A binder to this site on the bacterial coenzyme PQQ synthesis protein D (PqqD) faces two kinds of chemistry at once. An exposed strand offers backbone groups for hydrogen bonding, while the helices beside it present aromatic and aliphatic side chains interspersed with charged ones. The binder here is a nanobody of 124 residues.

Target sequence: MKNKTKTRKLSANYMDIVFIKNADIQWRVKENGIVEVDMVNKGFFNSIAQKFFHRPRVSHIALDKYGTTLWLALDGTATVNDVLEKMKEAFPEEQDKMLNRVVQFLTTLESWKFISR

Starting nanobody: QVQLVESGGGLVQAGGSLKVSCAASGRTISTYTMAWFRQAPGKEREFVSGIVSDGLTAYADSVKGRFTISRDNTKNTVSLQMDSLKPEDTAVYYCAARSGNIIGFFFPEYFSYWGQGTQVTVSS

Folding the sequences together gives this model.
């Protein structure tokens, strides 16, 4: 018995999507080449103290080397397919799993509102 | 330096729910990225879910919408609530930790500390 209908279904148009970085997200390339992203802490850490201080907490979040390469490939014109091909070129020993990993990371970034379509 | 111990595994019927927990000792995990991985017999260890120190969460596509990761920094624990379980979720579930706020591809080799695992078995 084979289950071939896992949630892996991608529409024919997904690979043509151009994801755009959220302009409100501050980020930089560090000396070691890694992208660092600033995040205003909004999760489950709501408190009365945060409400009264007017100083939101900012977390500095590093992207790993794969996340860095993917983030930098999002130039406002690159499709998902363009991003995938760049990732395969940068990480040739990871090619056979790269599609699933790119899609997973893009979905994660979108859910965090770091990017949008 | 950080010890991780999973608990809460067991046998459950398909469609059921189970919660696994990871207790950390040695150091507080408040500044750590925590993740759950799983390994079924004959398969590579695979990413399930992660949570960075500031509360952002990530999920593998195969579990998204069914699993929920959470952390309790006061209890120094990370938990994974697993709903709508399927036989293909059967695996040993491992808790893993890495110092720092790092996101990206959750490869096992990025994690420095590992628990011994807890078995989850989902019967059809």
């Amino acid at each position: 018995m084979k289950n071939k209908t896992k949630t892996r279904k991608l529409s024919a148009n997904y690979m043509d999507i151009v994801f755009i970085k959220n302009a409100d997200i501050q980020w930089r390339v560090k000396e070691n080449g890694i992208v660092e992203v600033d995040m205003v802490n909004k999760g489950f850490f709501n408190s009365i103290a945060q409400k009264f201080f007017h100083r939101p907490r900012v977390s500095h979040i590093a992207l790993d080397k794969y996340g860095t390469t993917l983030w930098l490939a999002l130039d406002g014109t690159a499709t998902v397919n363009d991003v995938l091909e760049k990732m395969k070129e940068a990480f040739p020993e990871e090619q056979d799993k790269m599609l699933n990993r790119v899609v997973q990371f893009l979905t994660t970034l979108e859910s965090w509102k770091f990017i949008s379509r | 330096q950080v010890q991780l111990v999973e608990s809460g595994g067991g046998l459950v019927q398909a469609g059921g729910s189970l919660k696994v927990s990871c207790a950390a000792s040695g150091r507080t995990i408040s500044t750590y990225t925590m993740a759950w991985f799983r390994q079924a017999p004959g398969k590579e260890r695979e990413f399930v879910s992660g949570i960075v120190s500031d509360g952002l969460t990530a999920y593998a596509d195969s579990v998204k919408g069914r699993f929920t990761i959470s952390r309790d920094n006061t209890k120094n624990t990370v938990s994974l609530q697993m709903d709508s379980l399927k036989p293909e979720d059967t695996a040993v579930y491992y808790c893993a930790a890495r110092s720092g706020n790092i996101i990206g591809f959750f490869f096992p080799e990025y994690f420095s500390y590992w628990g011994q695992g807890t078995q989850v078995t989902v019967s059809s």

Numbering runs sequentially along each chain and follows no antibody convention. All structures and outcomes here are computed, so each verdict rests on a prediction and none on an assay. Each step makes one or more substitutions in the template, meaning the best design so far.

At the start, the nanobody's CDR3 loop pairs with the backbone of target A62 and D64. Its F105 sits among target Y66, L70, M87, R101, V102 and F105 (both chains have a phenylalanine with that number). CDR2 meets target M39, S59 and W112, and framework residues E44 and D61 form salt bridges with target K97 and R8, respectively.

The first step is A to H at position 58, in CDR2, and its predicted effect is affinity-reducing. The alanine only grazes target T108 and W112, so a larger residue might seem to have something to gain. With histidine, however, the complex cannot be modelled confidently, and there are no new contacts to explain the loss. The starting design remains the template.

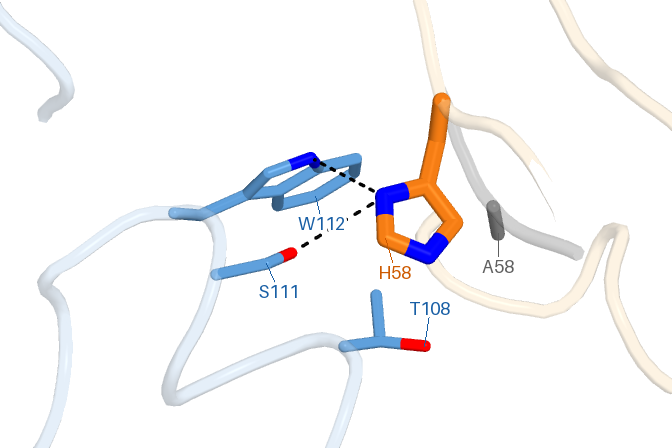
A to H at binder position 58 near target T108, S111 and W112, with the old side chain gray, the new one orange and target residues blue. Here and below, any dashes link polar atoms that lie close in one sampled model; some don't hold up in repeat predictions, and the text doesn't count them.

Next come D to E at position 54, G to Y at position 104 and F to E at position 105. Relative to the template, they make a far poorer predicted binder, with no reliable placement on the target. In the template, binder D54 rests against target M39 and S59, and binder G104 lightly touches target D64 and F105. Putting a carboxylate into the largely nonpolar surroundings of binder F105 is a plausible cause, but the three effects cannot be separated.

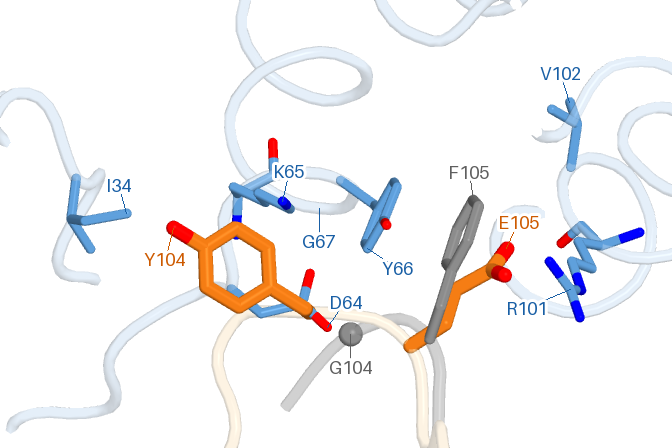
F to E at position 105 and G to Y at position 104, overlaid on the earlier pose near target D64, Y66, R101 and V102.

Changing I to L at position 103, in CDR3, is predicted to make the nanobody bind the target better. The backbone hydrogen bonds to target A62 and D64 persist, as does the contact with L63, but the side chain trades target I61 and W112 for F105 and T108. Leucine branches one carbon farther from the backbone, which may suit the reach toward that helix. Elsewhere, binder A58 settles against target T108 and binder N101 gains a hydrogen bond to the backbone of target H60, while binder D54 loses target M39. This design becomes the template.

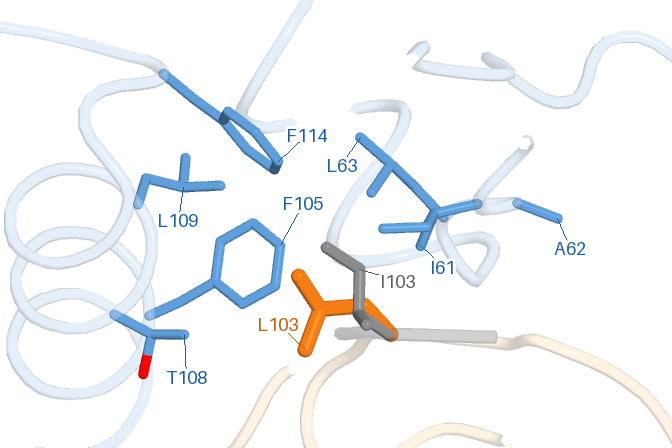
I to L at position 103, with target I61, A62, L63, F105 and T108.

For F to Y at position 105, the annotation is strongly affinity-reducing, as computed. The phenylalanine lies against target L70, M87 and V102, among others, whereas the tyrosine variant finds no dependable binding arrangement. The only addition is a hydroxyl, which suggests that this pocket lacks either the room or a hydrogen-bonding partner for it.

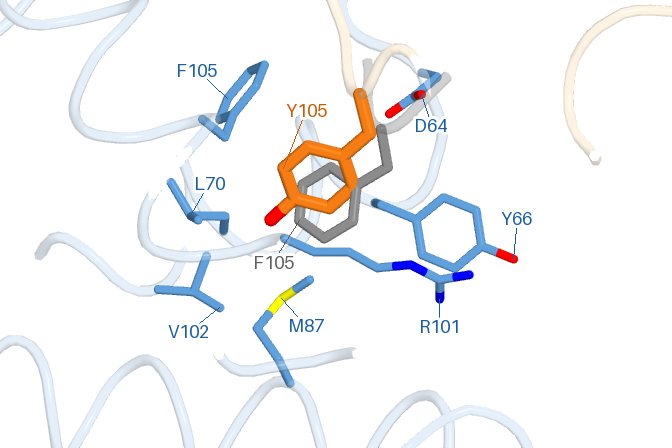
F to Y at position 105, among target Y66, L70, M87, R101, V102 and F105.

Compared with the template, F to L at position 105 gives a much poorer binder in the prediction. The ring's pocket contacts and the backbone hydrogen bond to target D64 disappear, leaving leucine just brushing D64. Hydrophobicity alone appears insufficient, perhaps because a shorter, branched side chain cannot fill the space that a flat ring does.

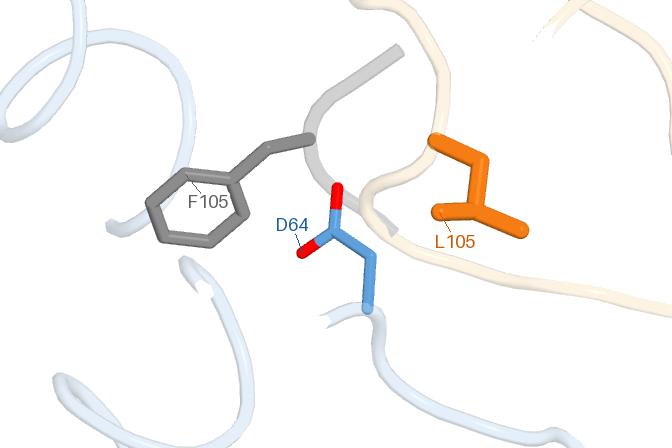
F to L at position 105 beside target D64, with the old binder superimposed on the new pose.

The next step combines S to P at position 53, A to H at position 58 and F to Y at position 107, and the nanobody is predicted to bind better. Position 53 has no stable target contact before or after. Binder H58 extends the alanine's contact with target T108 to Q104 and F105, and hydrogen bonds to T108. Binder Y107 keeps the ring's contacts with target Y66, E94 and R101 and adds a hydrogen bond to E94. Binder F47 loses target Q104, and binder E109 no longer sits near the like charge of target E94.

All three substitutions enter the template, and none can be credited alone. The same histidine was unfavorable in the starting design, so its effect may depend on L103 or on its companions here, or those companions may outweigh a cost.

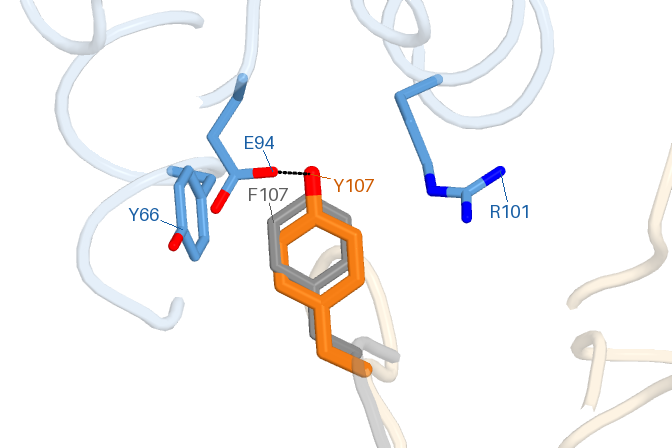
F to Y at position 107, with target Y66, E94 and R101.

On this new template, F to L at position 105 is again predicted to be strongly affinity-reducing. The phenylalanine contacts target Y66, M87, R101, V102 and F105, and without it the nanobody cannot be placed with confidence. The new hydrogen bonds elsewhere do not appear to compensate for the ring.

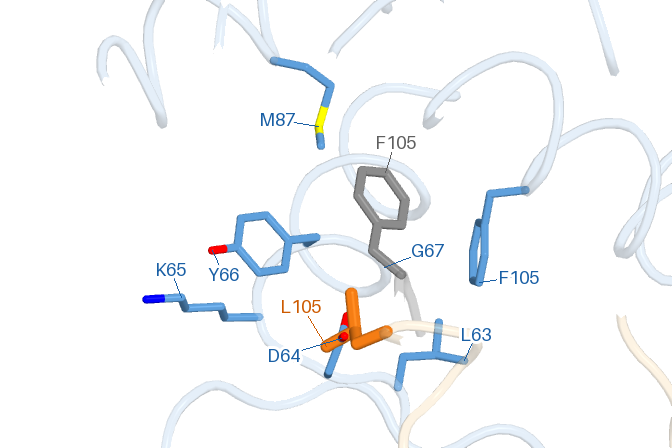
F to L at position 105, overlaid on the earlier pose near target D64, Y66, M87 and F105.

Relative to the template, V to I at position 52, in CDR2, makes a roughly equivalent predicted binder. Valine has no lasting contact with the target, while the longer isoleucine reaches target I61. Binder N101 loses its own contact with that residue, so one contact may simply replace another. The template keeps valine.

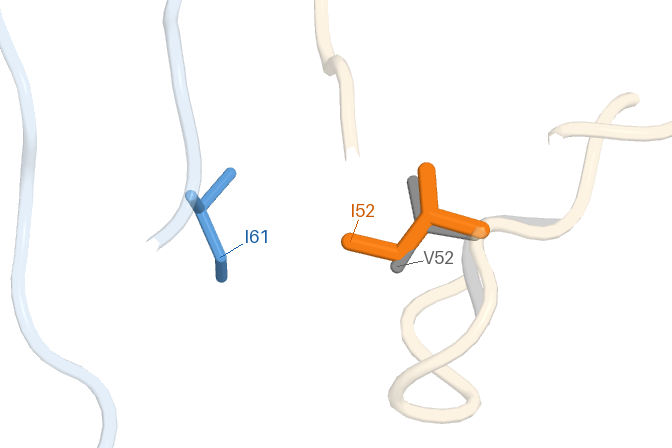
V to I at position 52, beside target I61.

Together, D to S at position 54, H to S at position 58 and L to I at position 103 are expected to make the nanobody bind far worse. Binder residue 54 gives up target M39 and S59, including a hydrogen bond to S59, for I61. Serine 58 still hydrogen bonds to target T108 but lacks the histidine's packing against Q104, F105 and T108. Isoleucine 103 turns from target F105 back to I61 and W112. Binder Y59 gains a backbone hydrogen bond to target Q104, yet thinner packing on that helix may matter more. The step does not isolate a cause, and the set is discarded.

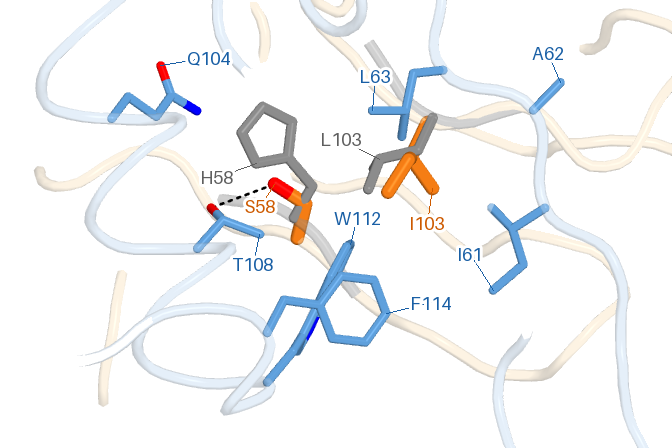
L to I at position 103 and H to S at position 58, with target I61, L63, Q104, T108 and W112.

The annotation for N to M at position 101, G to Y at position 104 and F to E at position 105 is a large predicted loss of affinity. No trustworthy complex emerges. Methionine cannot reproduce the asparagine's side-chain hydrogen bond to the backbone of target H60, tyrosine adds bulk where there was no side chain, and glutamate replaces the pocket's ring with a charge. Any of these could contribute.

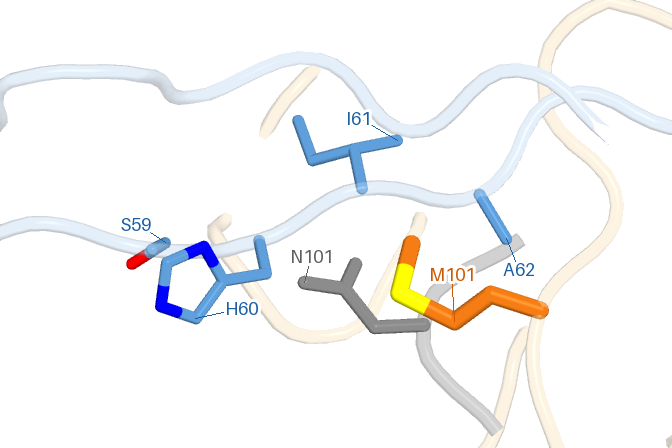
N to M at position 101, overlaid on the earlier pose along target S59, H60, I61 and A62.

Against the template, L to Y at position 56, L to M at position 103 and F to Y at position 105 yield a far poorer modelled binder. Binder L56 had rested on target W112 and F114, and binder L103 on target L63 and F105, but the variant's contacts are too uncertain to read. Tyrosine 105 was already damaging by itself, so this step says little about the other two substitutions.

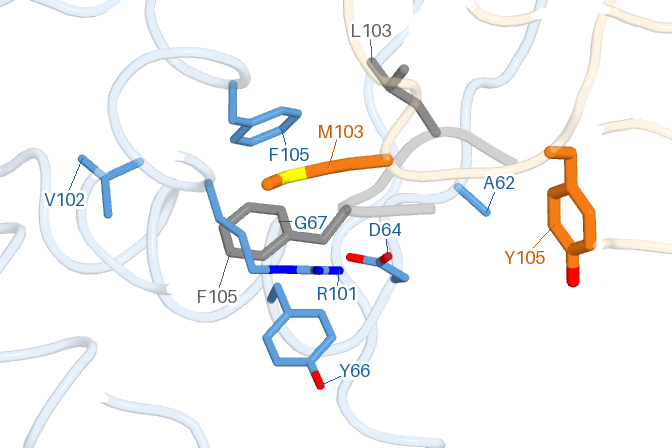
L to M at position 103 and F to Y at position 105, near target A62, D64, Y66, R101 and F105.

Made alone on the current template, F to Y at position 105 is predicted to make the nanobody bind much worse. A complex with the ring seated beside target M87 and V102 again gives way to an uncertain one. Compare binder position 107, where the same added hydroxyl finds target E94: whether a substitution is conservative depends on its surroundings.

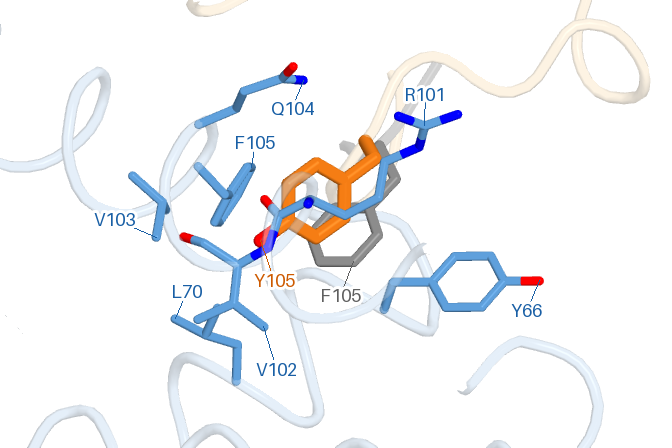
F to Y at position 105, overlaid on the earlier pose among target Y66, L70, R101, V102 and F105.

For F to Y at position 106, in CDR3, the computed effect is affinity-reducing. Phenylalanine only skims target D64, and tyrosine makes no consistent contact. The losses appear in CDR2, where binder H58 gives up its packing against target Q104 and its hydrogen bond to T108. One inference is that binder F106 helps position the loops, and the template retains it.

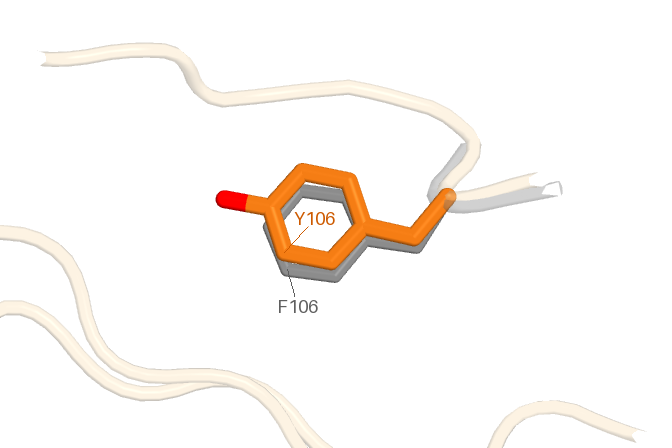
F to Y at position 106, with no target residue near enough to be drawn.

Relative to the template, N to F at position 101 produces a far weaker predicted binder, whose position on the target is unresolved. The asparagine lies against target I61, pairs its backbone with A62 and hydrogen bonds to the backbone of H60. A phenyl ring cannot make that side-chain bond, and its bulk may disturb the strand pairing.

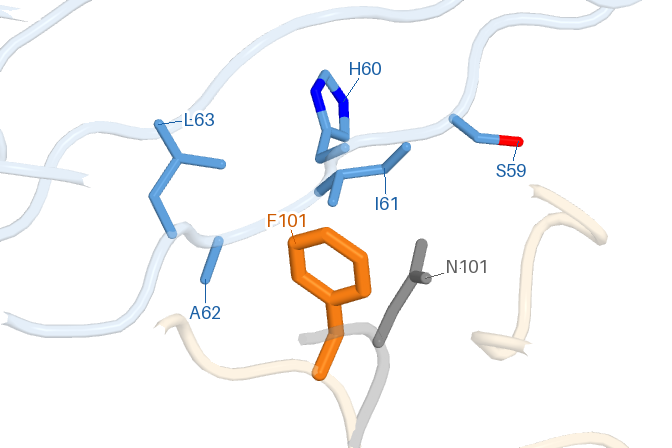
N to F at position 101, overlaid on the earlier pose along target S59 through L63.

With L to R at position 103, the nanobody is expected to bind far worse. Leucine fits against target L63 and F105 while its backbone bonds to A62 and D64, whereas arginine yields no convincing complex. A long, charged side chain would probably have to shed water here with little to repay the cost.

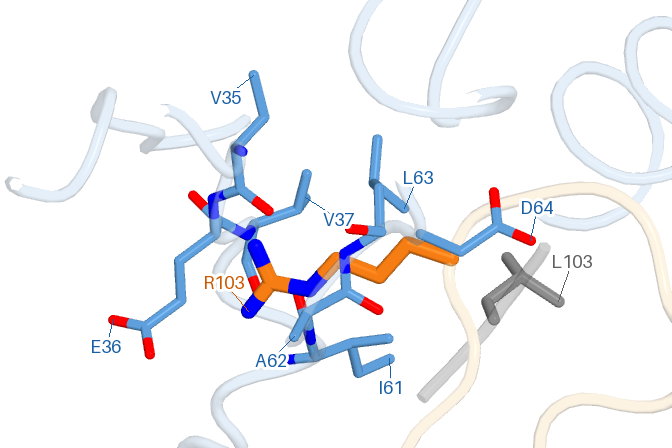
L to R at position 103, overlaid on the earlier pose near target V35, V37, I61, L63 and D64.

The combination of T to Q at position 57, F to W at position 105 and Y to D at position 107 is predicted to be strongly affinity-reducing. Binder residue 57 keeps its backbone hydrogen bond to target W112. Tryptophan still touches target Y66, M87 and R101 but loses V102, F105 and the backbone bond to D64, as though too large to seat fully. Aspartate exchanges the tyrosine's packing and its bond to target E94 for a salt bridge with target R101, while the bridge from binder E44 to target K97 is lost. The blame cannot be apportioned, but the new ion pair does not rescue the design.

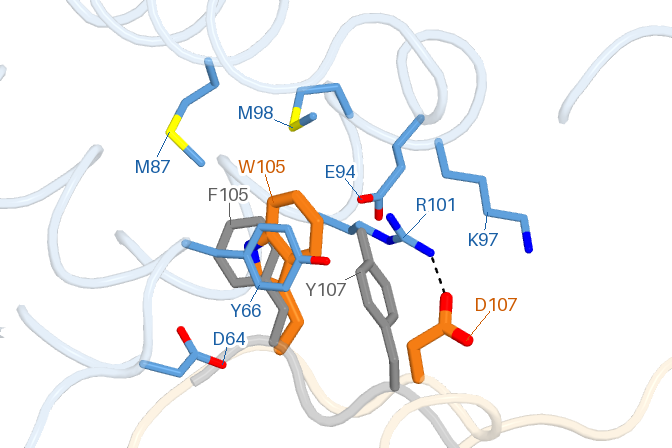
F to W at position 105 and Y to D at position 107, with target D64, Y66, M87, E94 and R101.

Compared with the template, T to L at position 57, in CDR2, makes a much poorer binder in the model, with no reliable bound arrangement. Threonine's hydrogen bond to target W112 uses the binder's backbone, which leucine also has, so the contacts do not explain this result.

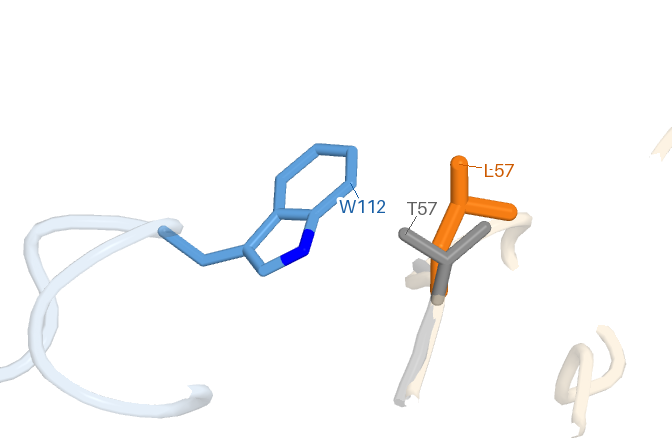
T to L at position 57, overlaid on the earlier pose beside target W112.

On its own, D to S at position 54 is predicted to make the nanobody bind better, and it joins the template. Aspartate lies against target M39 and S59 and hydrogen bonds to S59, while serine only brushes target M39, N41, S59 and I61. Lighter contact does not itself explain a gain, though serine may avoid the cost of partly burying a charge. The earlier loss in the set containing this substitution therefore more likely arose from positions 58 and 103, or from the combination.

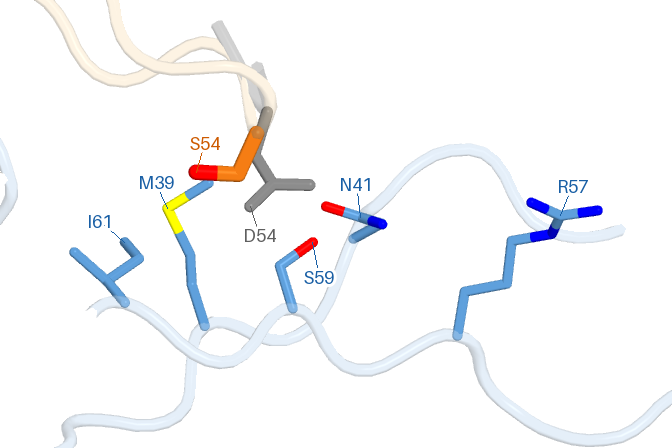
D to S at position 54, with target M39, N41, R57, S59 and I61.

The best design overall carries S to P at position 53, D to S at position 54, A to H at position 58, I to L at position 103 and F to Y at position 107. It is predicted to bind far better than the starting nanobody, and its interface is modelled with confidence.

Final nanobody: QVQLVESGGGLVQAGGSLKVSCAASGRTISTYTMAWFRQAPGKEREFVSGIVPSGLTHYADSVKGRFTISRDNTKNTVSLQMDSLKPEDTAVYYCAARSGNILGFFYPEYFSYWGQGTQVTVSS

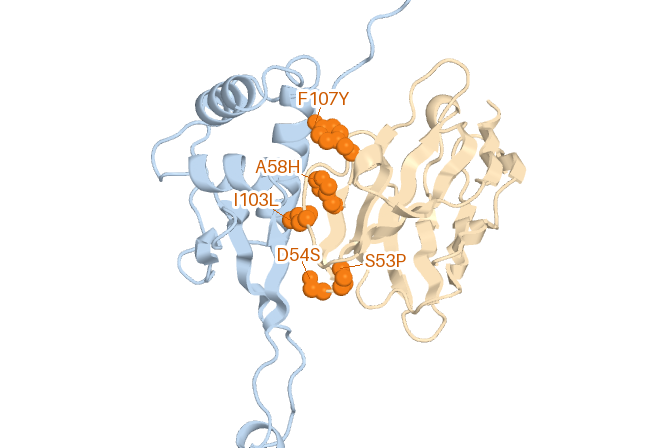
The whole final complex, with the target pale blue, the binder pale orange and the side chains that differ from the start shown as orange spheres.

For this target, the predictions favor a CDR3 that pairs with the exposed strand and seats phenylalanine 105 among target Y66, L70, M87, M98, R101, V102 and F105. Along the strand they favor asparagine at binder position 101, which hydrogen bonds to the target backbone, and leucine at 103, which lies against target L63 and F105. Binder Y107 covers target Y66, E94 and R101, although its hydrogen bond to E94 is absent from the final model, and binder Y110 also rests on target Y66.

In CDR2, the favored arrangement has a small, neutral serine at 54, leucine at 56 against target M39, W112 and F114, and threonine at 57. In this setting it also has histidine at 58, packing along the helix and hydrogen bonding to target T108. Framework residues D61 and K64 add contacts with target Q104 and T107, respectively.

The predictions disfavor every replacement tried at binder position 105: leucine and tyrosine on their own, and glutamate and tryptophan within combinations. They also argue against phenylalanine at 101, arginine at 103, leucine at 57 and tyrosine at 106, even though the last two positions offer the target little side-chain contact.